# Mutating a nanobody against a Pseudomonas DUF6957 protein

The target is a DUF6957 domain-containing protein from Pseudomonas.

Target sequence: MNEIKARLAGPALHMPGVKLDVEDAIEQVKERYPGRSHCVVSDWVWLDLAAPEEVLQGIRAQGQQPVMILAFNALYDSLDSDISESWVRTQPMVEFSDSKFFVTAHTVYVLVGDGQRRRMQLSTVLKVF

Starting nanobody, numbered sequentially along the chain: QVQLQESGGGLVQPGGSLRLSCAASGFTFSSYEMYWVRQAPEKGLEWVSTIWLDGNIKYYKDSVKGRFTVSRDNAKNTLYLQMNSLKPEDAAQYYCARFPDRLSRLDNPAYRGQGTQVTVSS

The two are predicted to dock like this:
Amino acid sequence: MNEIKARLAGPALHMPGVKLDVEDAIEQVKERYPGRSHCVVSDWVWLDLAAPEEVLQGIRAQGQQPVMILAFNALYDSLDSDISESWVRTQPMVEFSDSKFFVTAHTVYVLVGDGQRRRMQLSTVLKVF
Amino acid sequence: QVQLQESGGGLVQPGGSLRLSCAASGFTFSSYEMYWVRQAPEKGLEWVSTIWLDGNIKYYKDSVKGRFTVSRDNAKNTLYLQMNSLKPEDAAQYYCARFPDRLSRLDNPAYRGQGTQVTVSS
């Protein structure tokens, strides 16, 4: 059992995803977001972030939304071939496109396969993950 | 290249105060949450504090709440830890760390500095 994944608590919803193998995912993200750092992930969790309204407004003022991804399987990373400890917590979302491209300020994450959706306190996310 | 350099450590008596600084370069400082972590001799790395991008959200390990204050100055690319009412159990090498983007491991040396030593003794 992945010890990090076991720290998730509370209700989860199934979130259908896109069936796409790693090589096709890489090709698609390079075409859609040329030149961007990218990472292909599976076993992912869409986190809707709960926080005081002032905090949520600070996130939005940066051009972001209060959503992050936790992913427990990193299949490919454009900047680092060593993914042997292969889980990810992202920065907040800038946009989500084509049912698979989770764009942050620094990296485009390609979400492959089905995932979960959870609501989580930002404070908990930052302390645990 | 992420570069983080801690300073401000030293020797203090119990009940004393220190202010640690961390100078950051090689990345857009204001876009990352930052951490203070510490390591006592022959112990694992221990999380101490987290501060969000704009400095308005702060979290602390329970044993330091009320005594430590994390802050950041995004215009100066600098992270701070004000440590008051220091106790012998606070003695450790203190590191600042940047969120690692893709692999959430605060123990990765590529995303923390060399550390600064805090010693608390009577």

All structures and effects on binding here are computed predictions, presumably reasonable guesses, and none has been measured.

Mutant 1. Glu33Asp in the nanobody's CDR1 and Leu103Lys in CDR3 give a design inferior to the start by the score. Originally, Glu33 forms a salt bridge with target Arg89 and a hydrogen bond to Gln91, while Leu103 rests against target Ser86 and Trp87. The mutant cannot be placed reliably on the target. A shorter acid may fail to reach its partners, or lysine may suit the tryptophan surface poorly. The start remains the running best.

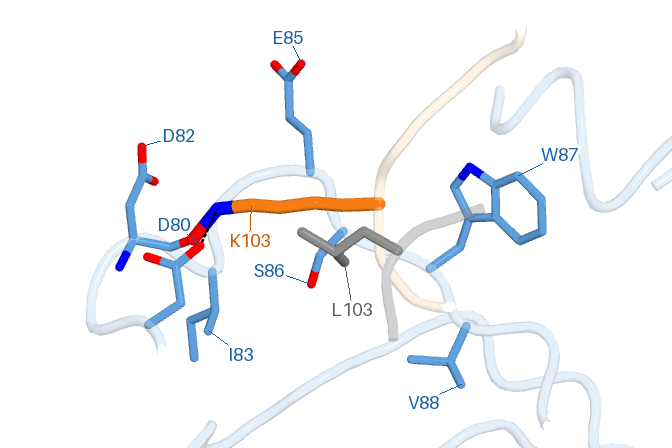
Leu103Lys, with the old side chain in gray, the new one in orange, and target residues including Ser86 and Trp87 in blue. Throughout, dashed lines are the polar contacts of just the one model drawn; the text counts only contacts that most of the models share.

Mutant 2. Trp52Leu in CDR2 with Phe99Lys in CDR3 is inferior by the score. In the running best, Trp52 lies against a hydrophobic target patch of Met68, Pro92, Leu122 and Leu126, and Phe99 leans on target Arg89 and Gln91. No dependable complex is predicted. Leucine probably covers less of the patch, and lysine could be repelled by Arg89.

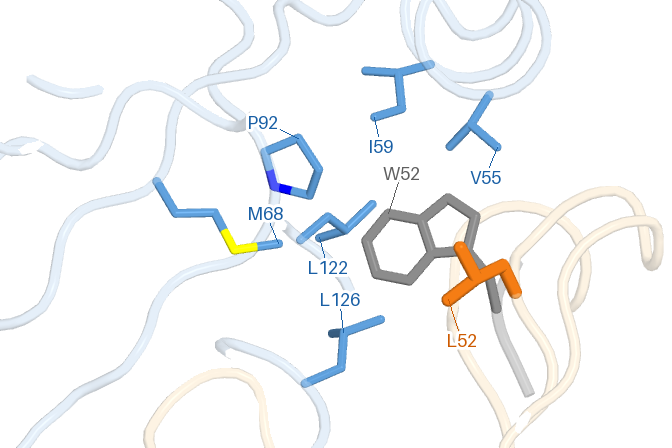
Trp52Leu beside target Met68, Pro92, Leu122 and Leu126.

Mutant 3. Ser31Asn in CDR1 and Arg102Val in CDR3 leave the score about level, so neither is kept. Binder position 31 loses its backbone hydrogen bond to target Gln91, and position 102 trades a salt bridge with target Asp77 for nonpolar contact with Val88. Gains elsewhere may compensate: binder Tyr35 and Trp47 meet target Phe129, and binder Asp101 forms a backbone-to-backbone hydrogen bond with target Arg89.

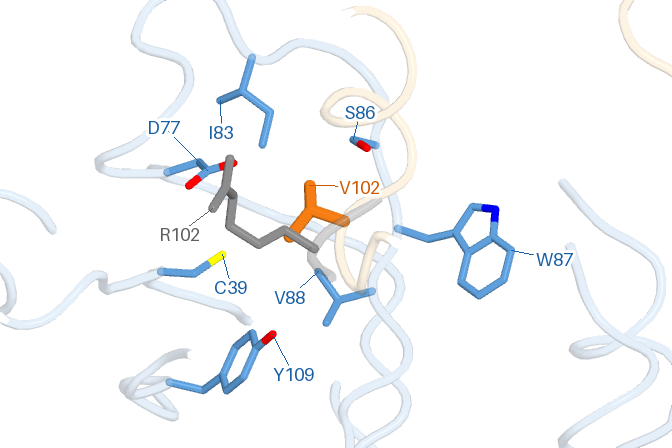
Arg102Val with target Asp77, Ile83 and Val88.

Mutant 4. With Phe99Glu and Ser104Phe, both in CDR3, the nanobody is inferior by the score. The ring that lay against target Arg89 and Gln91 disappears, and a serine that only grazed target Trp87 becomes bulky. Glutamate near arginine and phenylalanine near tryptophan sound attractive, but the modelled placement is too uncertain to support either pairing.

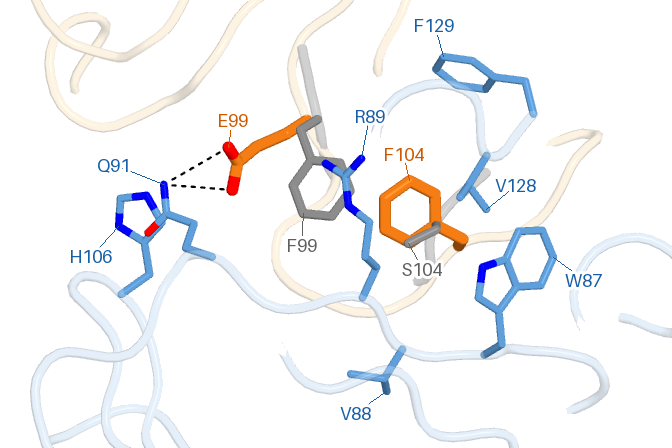
Ser104Phe and Phe99Glu near target Trp87, Arg89 and Gln91.

Mutant 5. Ile57Phe in CDR2 plus Phe99Ser roughly ties with the running best, which stays in place. Phe57 contacts Val55 on a target helix, just as isoleucine did, while Ser99 keeps only a faint touch on target Arg89 and Gln91. The ring at binder position 99 therefore seems dispensable, at least in this combination.

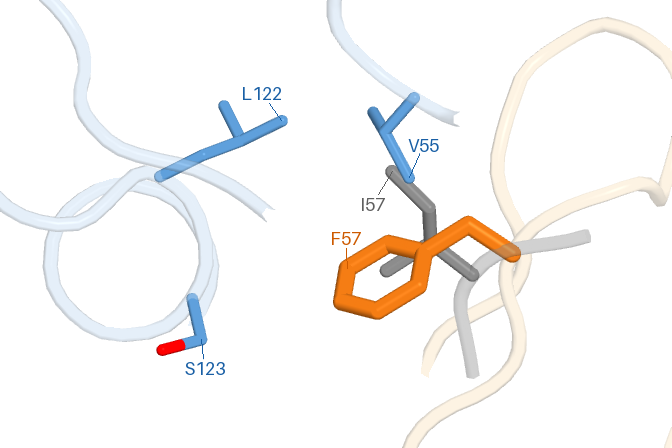
Ile57Phe next to target Val55, Leu122 and Ser123.

Mutant 6. The pair Trp52Asp and Arg102Ile is inferior by the score. It removes both the large ring on the target's hydrophobic patch and the salt bridge to target Asp77, and no trustworthy arrangement emerges. Burying a charge among nonpolar side chains is costly, which makes binder Asp52 the likelier culprit.

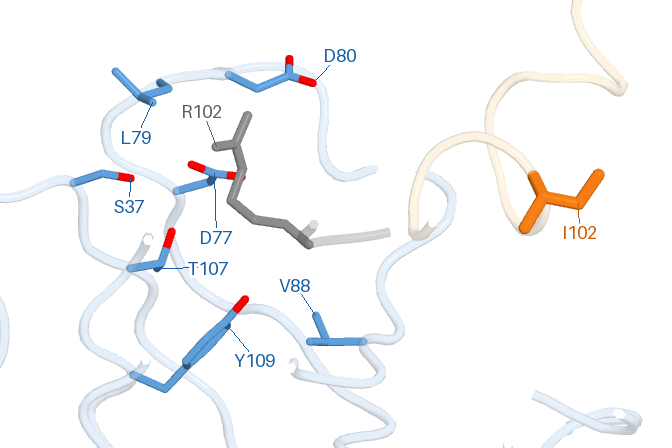
Arg102Ile, laid onto the running best's pose, with target Asp77, Leu79 and Val88.

Mutant 7. Combining Phe99Gln with Arg102Glu yields an inferior design by the score. Binder position 102 now carries the same charge as its former partner, target Asp77, and position 99 loses its aromatic surface. Repulsion is a plausible explanation, though the mutant's contacts cannot be established.

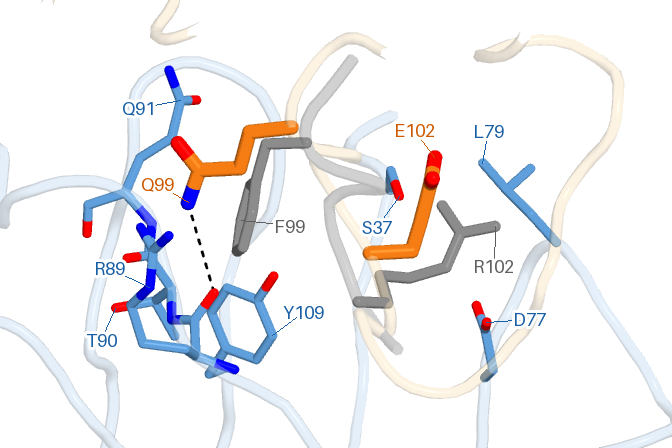
Arg102Glu and Phe99Gln with target Asp77, Arg89 and Gln91.

Mutant 8. Tyr32Leu in CDR1 accompanies Arg102Glu, and the score rates the result inferior. Tyr32 both lies against target His106 and hydrogen-bonds to it, and a leucine side chain cannot supply that bond. The complex is again unresolved. The charge reversal shared with mutant 7 looks suspect, but neither mutant tests it alone.

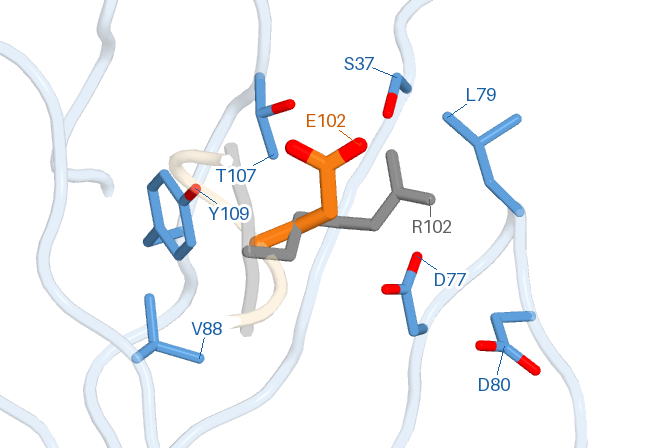
Arg102Glu among target Asp77, Leu79 and Asp80.

Mutant 9. Trp52Gln together with Ser104Ile is inferior by the score. Binder Ser104 had little contact to lose, whereas Trp52 covered the target patch around Met68 and Pro92. With no convincing placement for the mutant, the tentative reading is that a smaller, polar side chain serves that patch poorly even when uncharged.

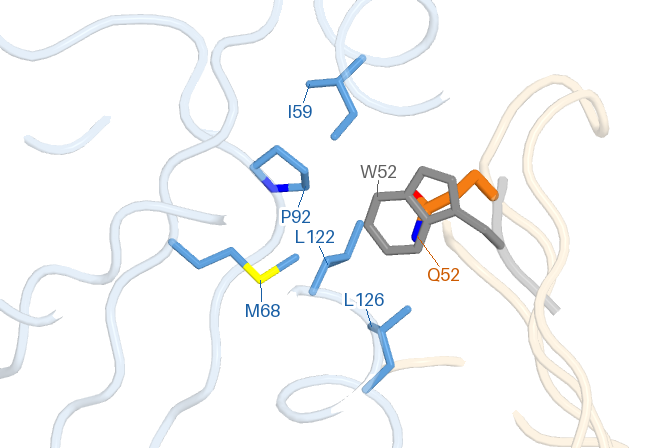
Trp52Gln facing target Ile59, Met68, Pro92 and Leu126.

Mutant 10. Tyr35Ala in CDR1, Arg102Trp and Leu103Ser make a design that scores as inferior. Tyr35 only brushed target Arg89, but the other mutations remove the charge paired with target Asp77 and the leucine against target Ser86 and Trp87. The prediction settles on no clear complex, and any of these losses could matter.

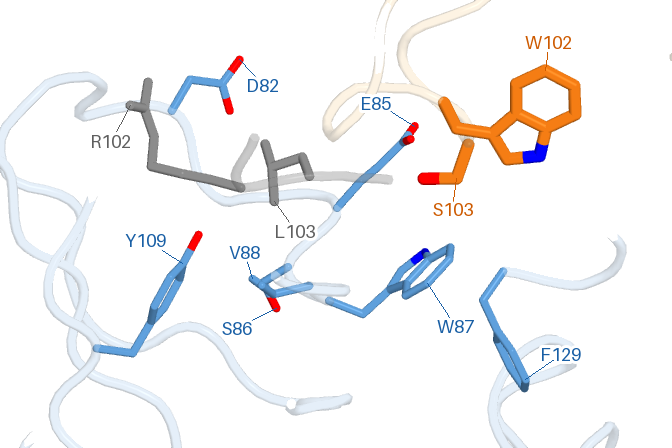
Arg102Trp and Leu103Ser, laid onto the running best's pose, near target Ser86, Trp87 and Val88.

Mutant 11. Tyr35Gly with Arg102Trp is inferior by the score. Binder Leu103 is intact this time, yet the placement is still unreliable. Tryptophan may be too bulky beside target Asp77, or glycine may loosen the nanobody's own structure by removing a large side chain.

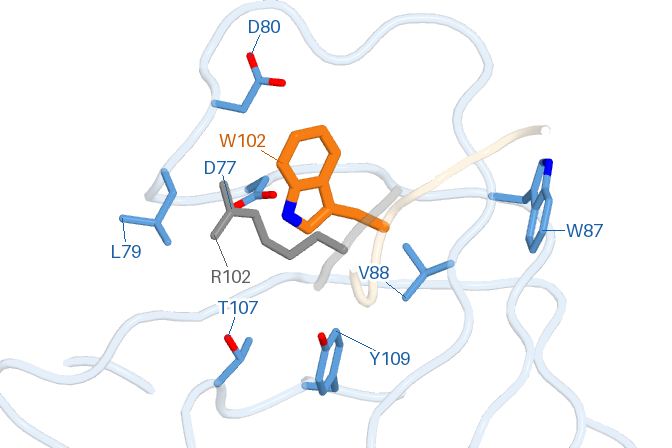
Arg102Trp alongside target Asp77, Val88 and Tyr109.

Mutant 12. The neighbouring CDR3 mutations Asp101Asn and Arg102Tyr prove inferior by the score. Asp101 bonded to target Tyr109 through its backbone, which asparagine could in principle also do. That points toward the aromatic replacement for binder Arg102, although there is no reliable structure to confirm it.

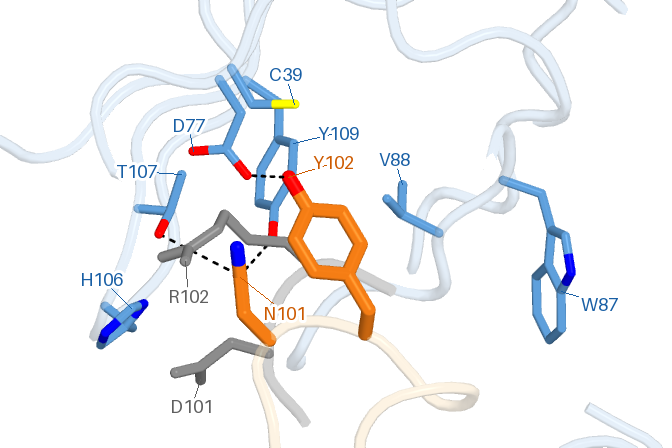
Arg102Tyr and Asp101Asn with target Asp77, His106 and Tyr109.

Mutant 13. Tyr35Gln and Arg102Ile score about even with the running best and are not carried forward. The nanobody shifts, leaving Gln35 without a consistent target contact. Ile102 nestles against target Cys39, Asp77 and Val88, while binder Asp101 gains hydrogen bonds to target Tyr109 and the backbone of Arg89. As with valine, these contacts may offset the lost salt bridge.

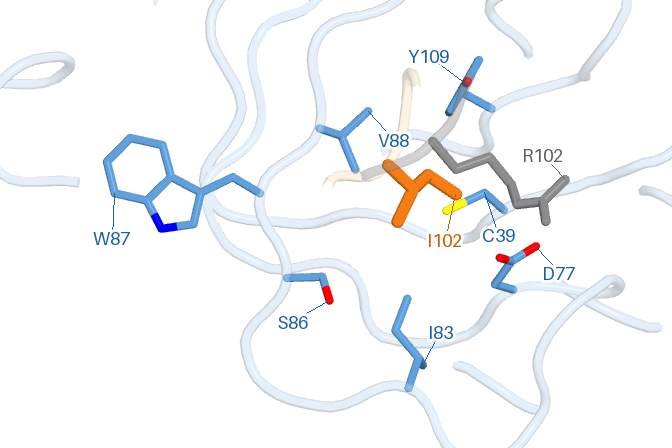
Arg102Ile beside target Cys39, Asp77 and Val88.

Mutant 14. Arg102Ile paired with Leu103Phe is comparable by the score, so the start is still the running best. Ile102 touches target Asp77, Ile83 and Val88. Phe103 contacts target Phe129 instead of Ser86 and Trp87, joined there by binder Tyr35 and Trp47, and the backbone bond between binder Asp101 and target Arg89 appears again. Isoleucine being tolerated twice strengthens the case against Trp52Asp in mutant 6.

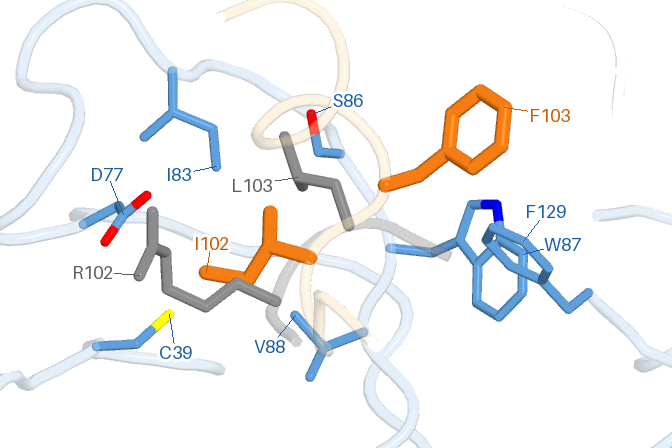
Arg102Ile and Leu103Phe with target Asp77, Ile83, Val88 and Phe129.

Mutant 15. Trp52Phe and Leu53Trp in CDR2, along with Phe99Gln, are inferior by the score. Phenylalanine offers the target's hydrophobic patch a smaller ring, while Trp53 adds bulk where leucine only skimmed target Gln64 and Gln91. Binder Phe99 is gone too, and the predicted geometry is too doubtful to separate these effects.

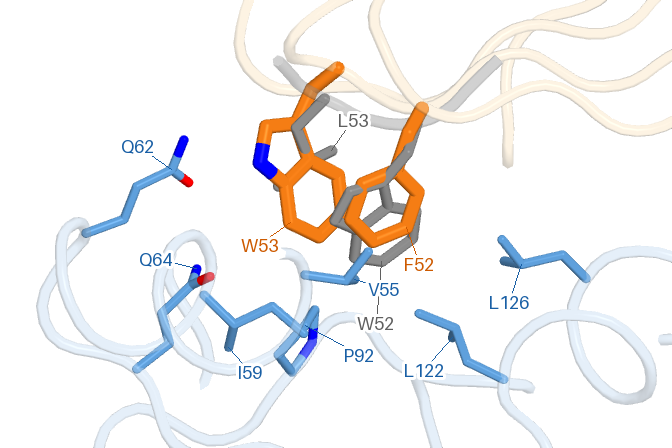
Trp52Phe and Leu53Trp near target Ile59, Gln64, Pro92 and Leu126.

Mutant 16. Ile57Thr with Asp101His is superior by the score and becomes the running best. Thr57 makes only glancing contact with target Val55 and Leu126. Where Asp101 offered just a backbone bond, His101 lies against target Tyr109, hydrogen-bonds to it and to Asp77, and pairs backbones with Arg89. Binder Arg105 also gains a salt bridge to target Asp82, and framework Trp47 meets target Phe129. Replacing an acid near Asp77 with a hydrogen bond donor plausibly helps, though it is not tested alone.

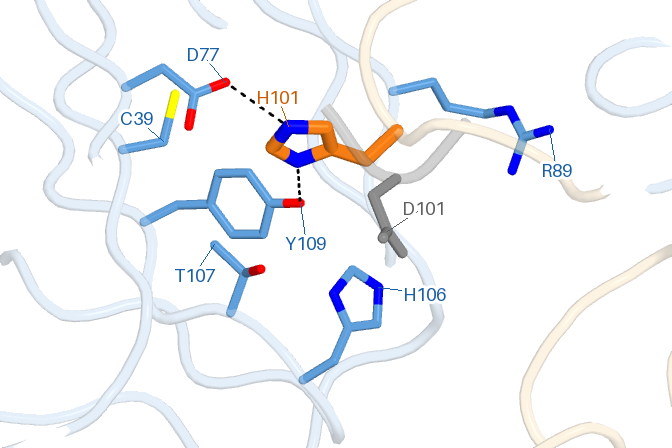
Asp101His among target Asp77, Arg89 and Tyr109.

Mutant 17. Adding Ser31Asp and Ser104Ile gives a design superior by the score, and both are carried forward. Ser31 only grazed target Gln91 in mutant 16, and Asp31 restores the backbone hydrogen bond. Ile104 exchanges serine's contact with target Glu85 for light touches along that loop. Binder Tyr32 and Trp47 gain contacts with target Gln91 and Lys127, respectively. Binder Arg105 pairs backbones with target Glu85 but loses a salt bridge to Asp80 and its packing against Asp82, and binder Leu103 leaves target Arg89. These mixed changes do not clearly explain the gain.

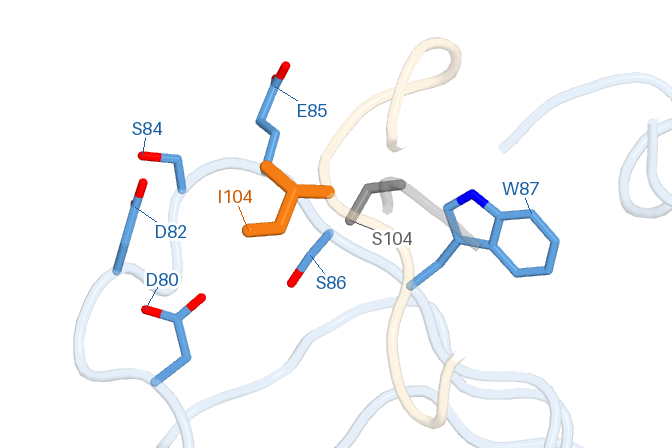
Ser104Ile by target Asp80, Asp82, Glu85 and Ser86.

Mutant 18. Pro100Thr, His101Arg and the reversion Ile104Ser, all in CDR3, are together superior by the score and are kept. Thr100, like proline, hardly meets target Arg89. His101 hydrogen-bonded to target Asp77, whereas Arg101 forms a salt bridge with it, bonds to target Ser37, Thr107 and the Arg89 backbone, and runs along Cys39, Leu79 and Tyr109. Ser104 bonds to target Ser86 and rests on Trp87. Binder Glu33 and Phe99 gain contacts with target Gln91, while binder Arg102 gives up some loop contacts. Arginine's reach and charge seem well suited here, but the credit belongs to the combination.

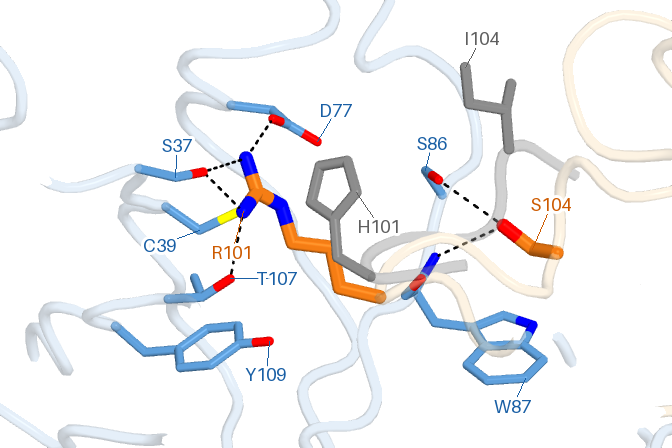
His101Arg and Ile104Ser with target Ser37, Asp77, Ser86, Trp87 and Tyr109.

Mutant 18 is the overall best, far superior to the start by the score, and its interface is predicted with confidence. It differs from the start by Ser31Asp, Ile57Thr, Pro100Thr and Asp101Arg.

Final sequence: QVQLQESGGGLVQPGGSLRLSCAASGFTFSDYEMYWVRQAPEKGLEWVSTIWLDGNTKYYKDSVKGRFTVSRDNAKNTLYLQMNSLKPEDAAQYYCARFTRRLSRLDNPAYRGQGTQVTVSS

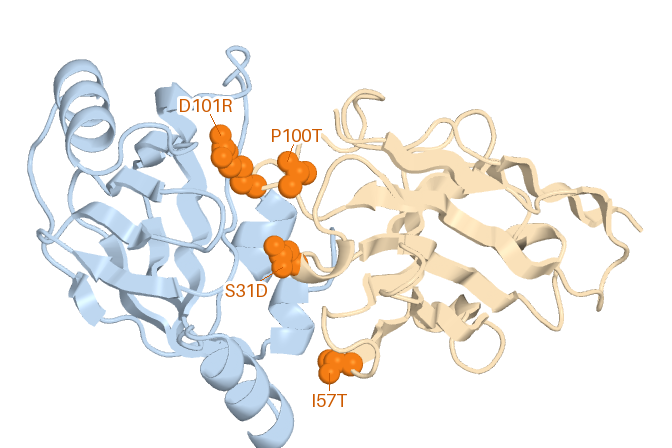
The whole final complex, with the target in pale blue, the binder in pale orange and the side chains that differ from the start as orange spheres.

Against this target, the predictions favor a positively charged CDR3 facing the acidic cluster of Asp77, Asp80 and Asp82. Binder Arg101 pairs with the first, Arg102 with the first two, and Arg105 with the last two. Valine or isoleucine can be tolerated at 102, without a net gain. Nearby, binder Leu103 and Ser104 cover target Trp87.

They also favor tryptophan at binder position 52, spread over target Ile59, Met68, Pro92 and Leu126, with binder Trp47 and Tyr59 adding aromatic contact near the target's C-terminus. In CDR1, Glu33 supplies an acid long enough to reach target Arg89 and Gln91, while Asp31 and Tyr32 engage target His106. Binder position 57 appears permissive.

The mutations to avoid are less certain, since each came with others. The predictions disfavor designs with smaller or polar replacements for binder Trp52, glutamate or a large aromatic at 102, or lysine, glutamate or glutamine at 99. They likewise suggest keeping Glu33 at full length and position 103 hydrophobic.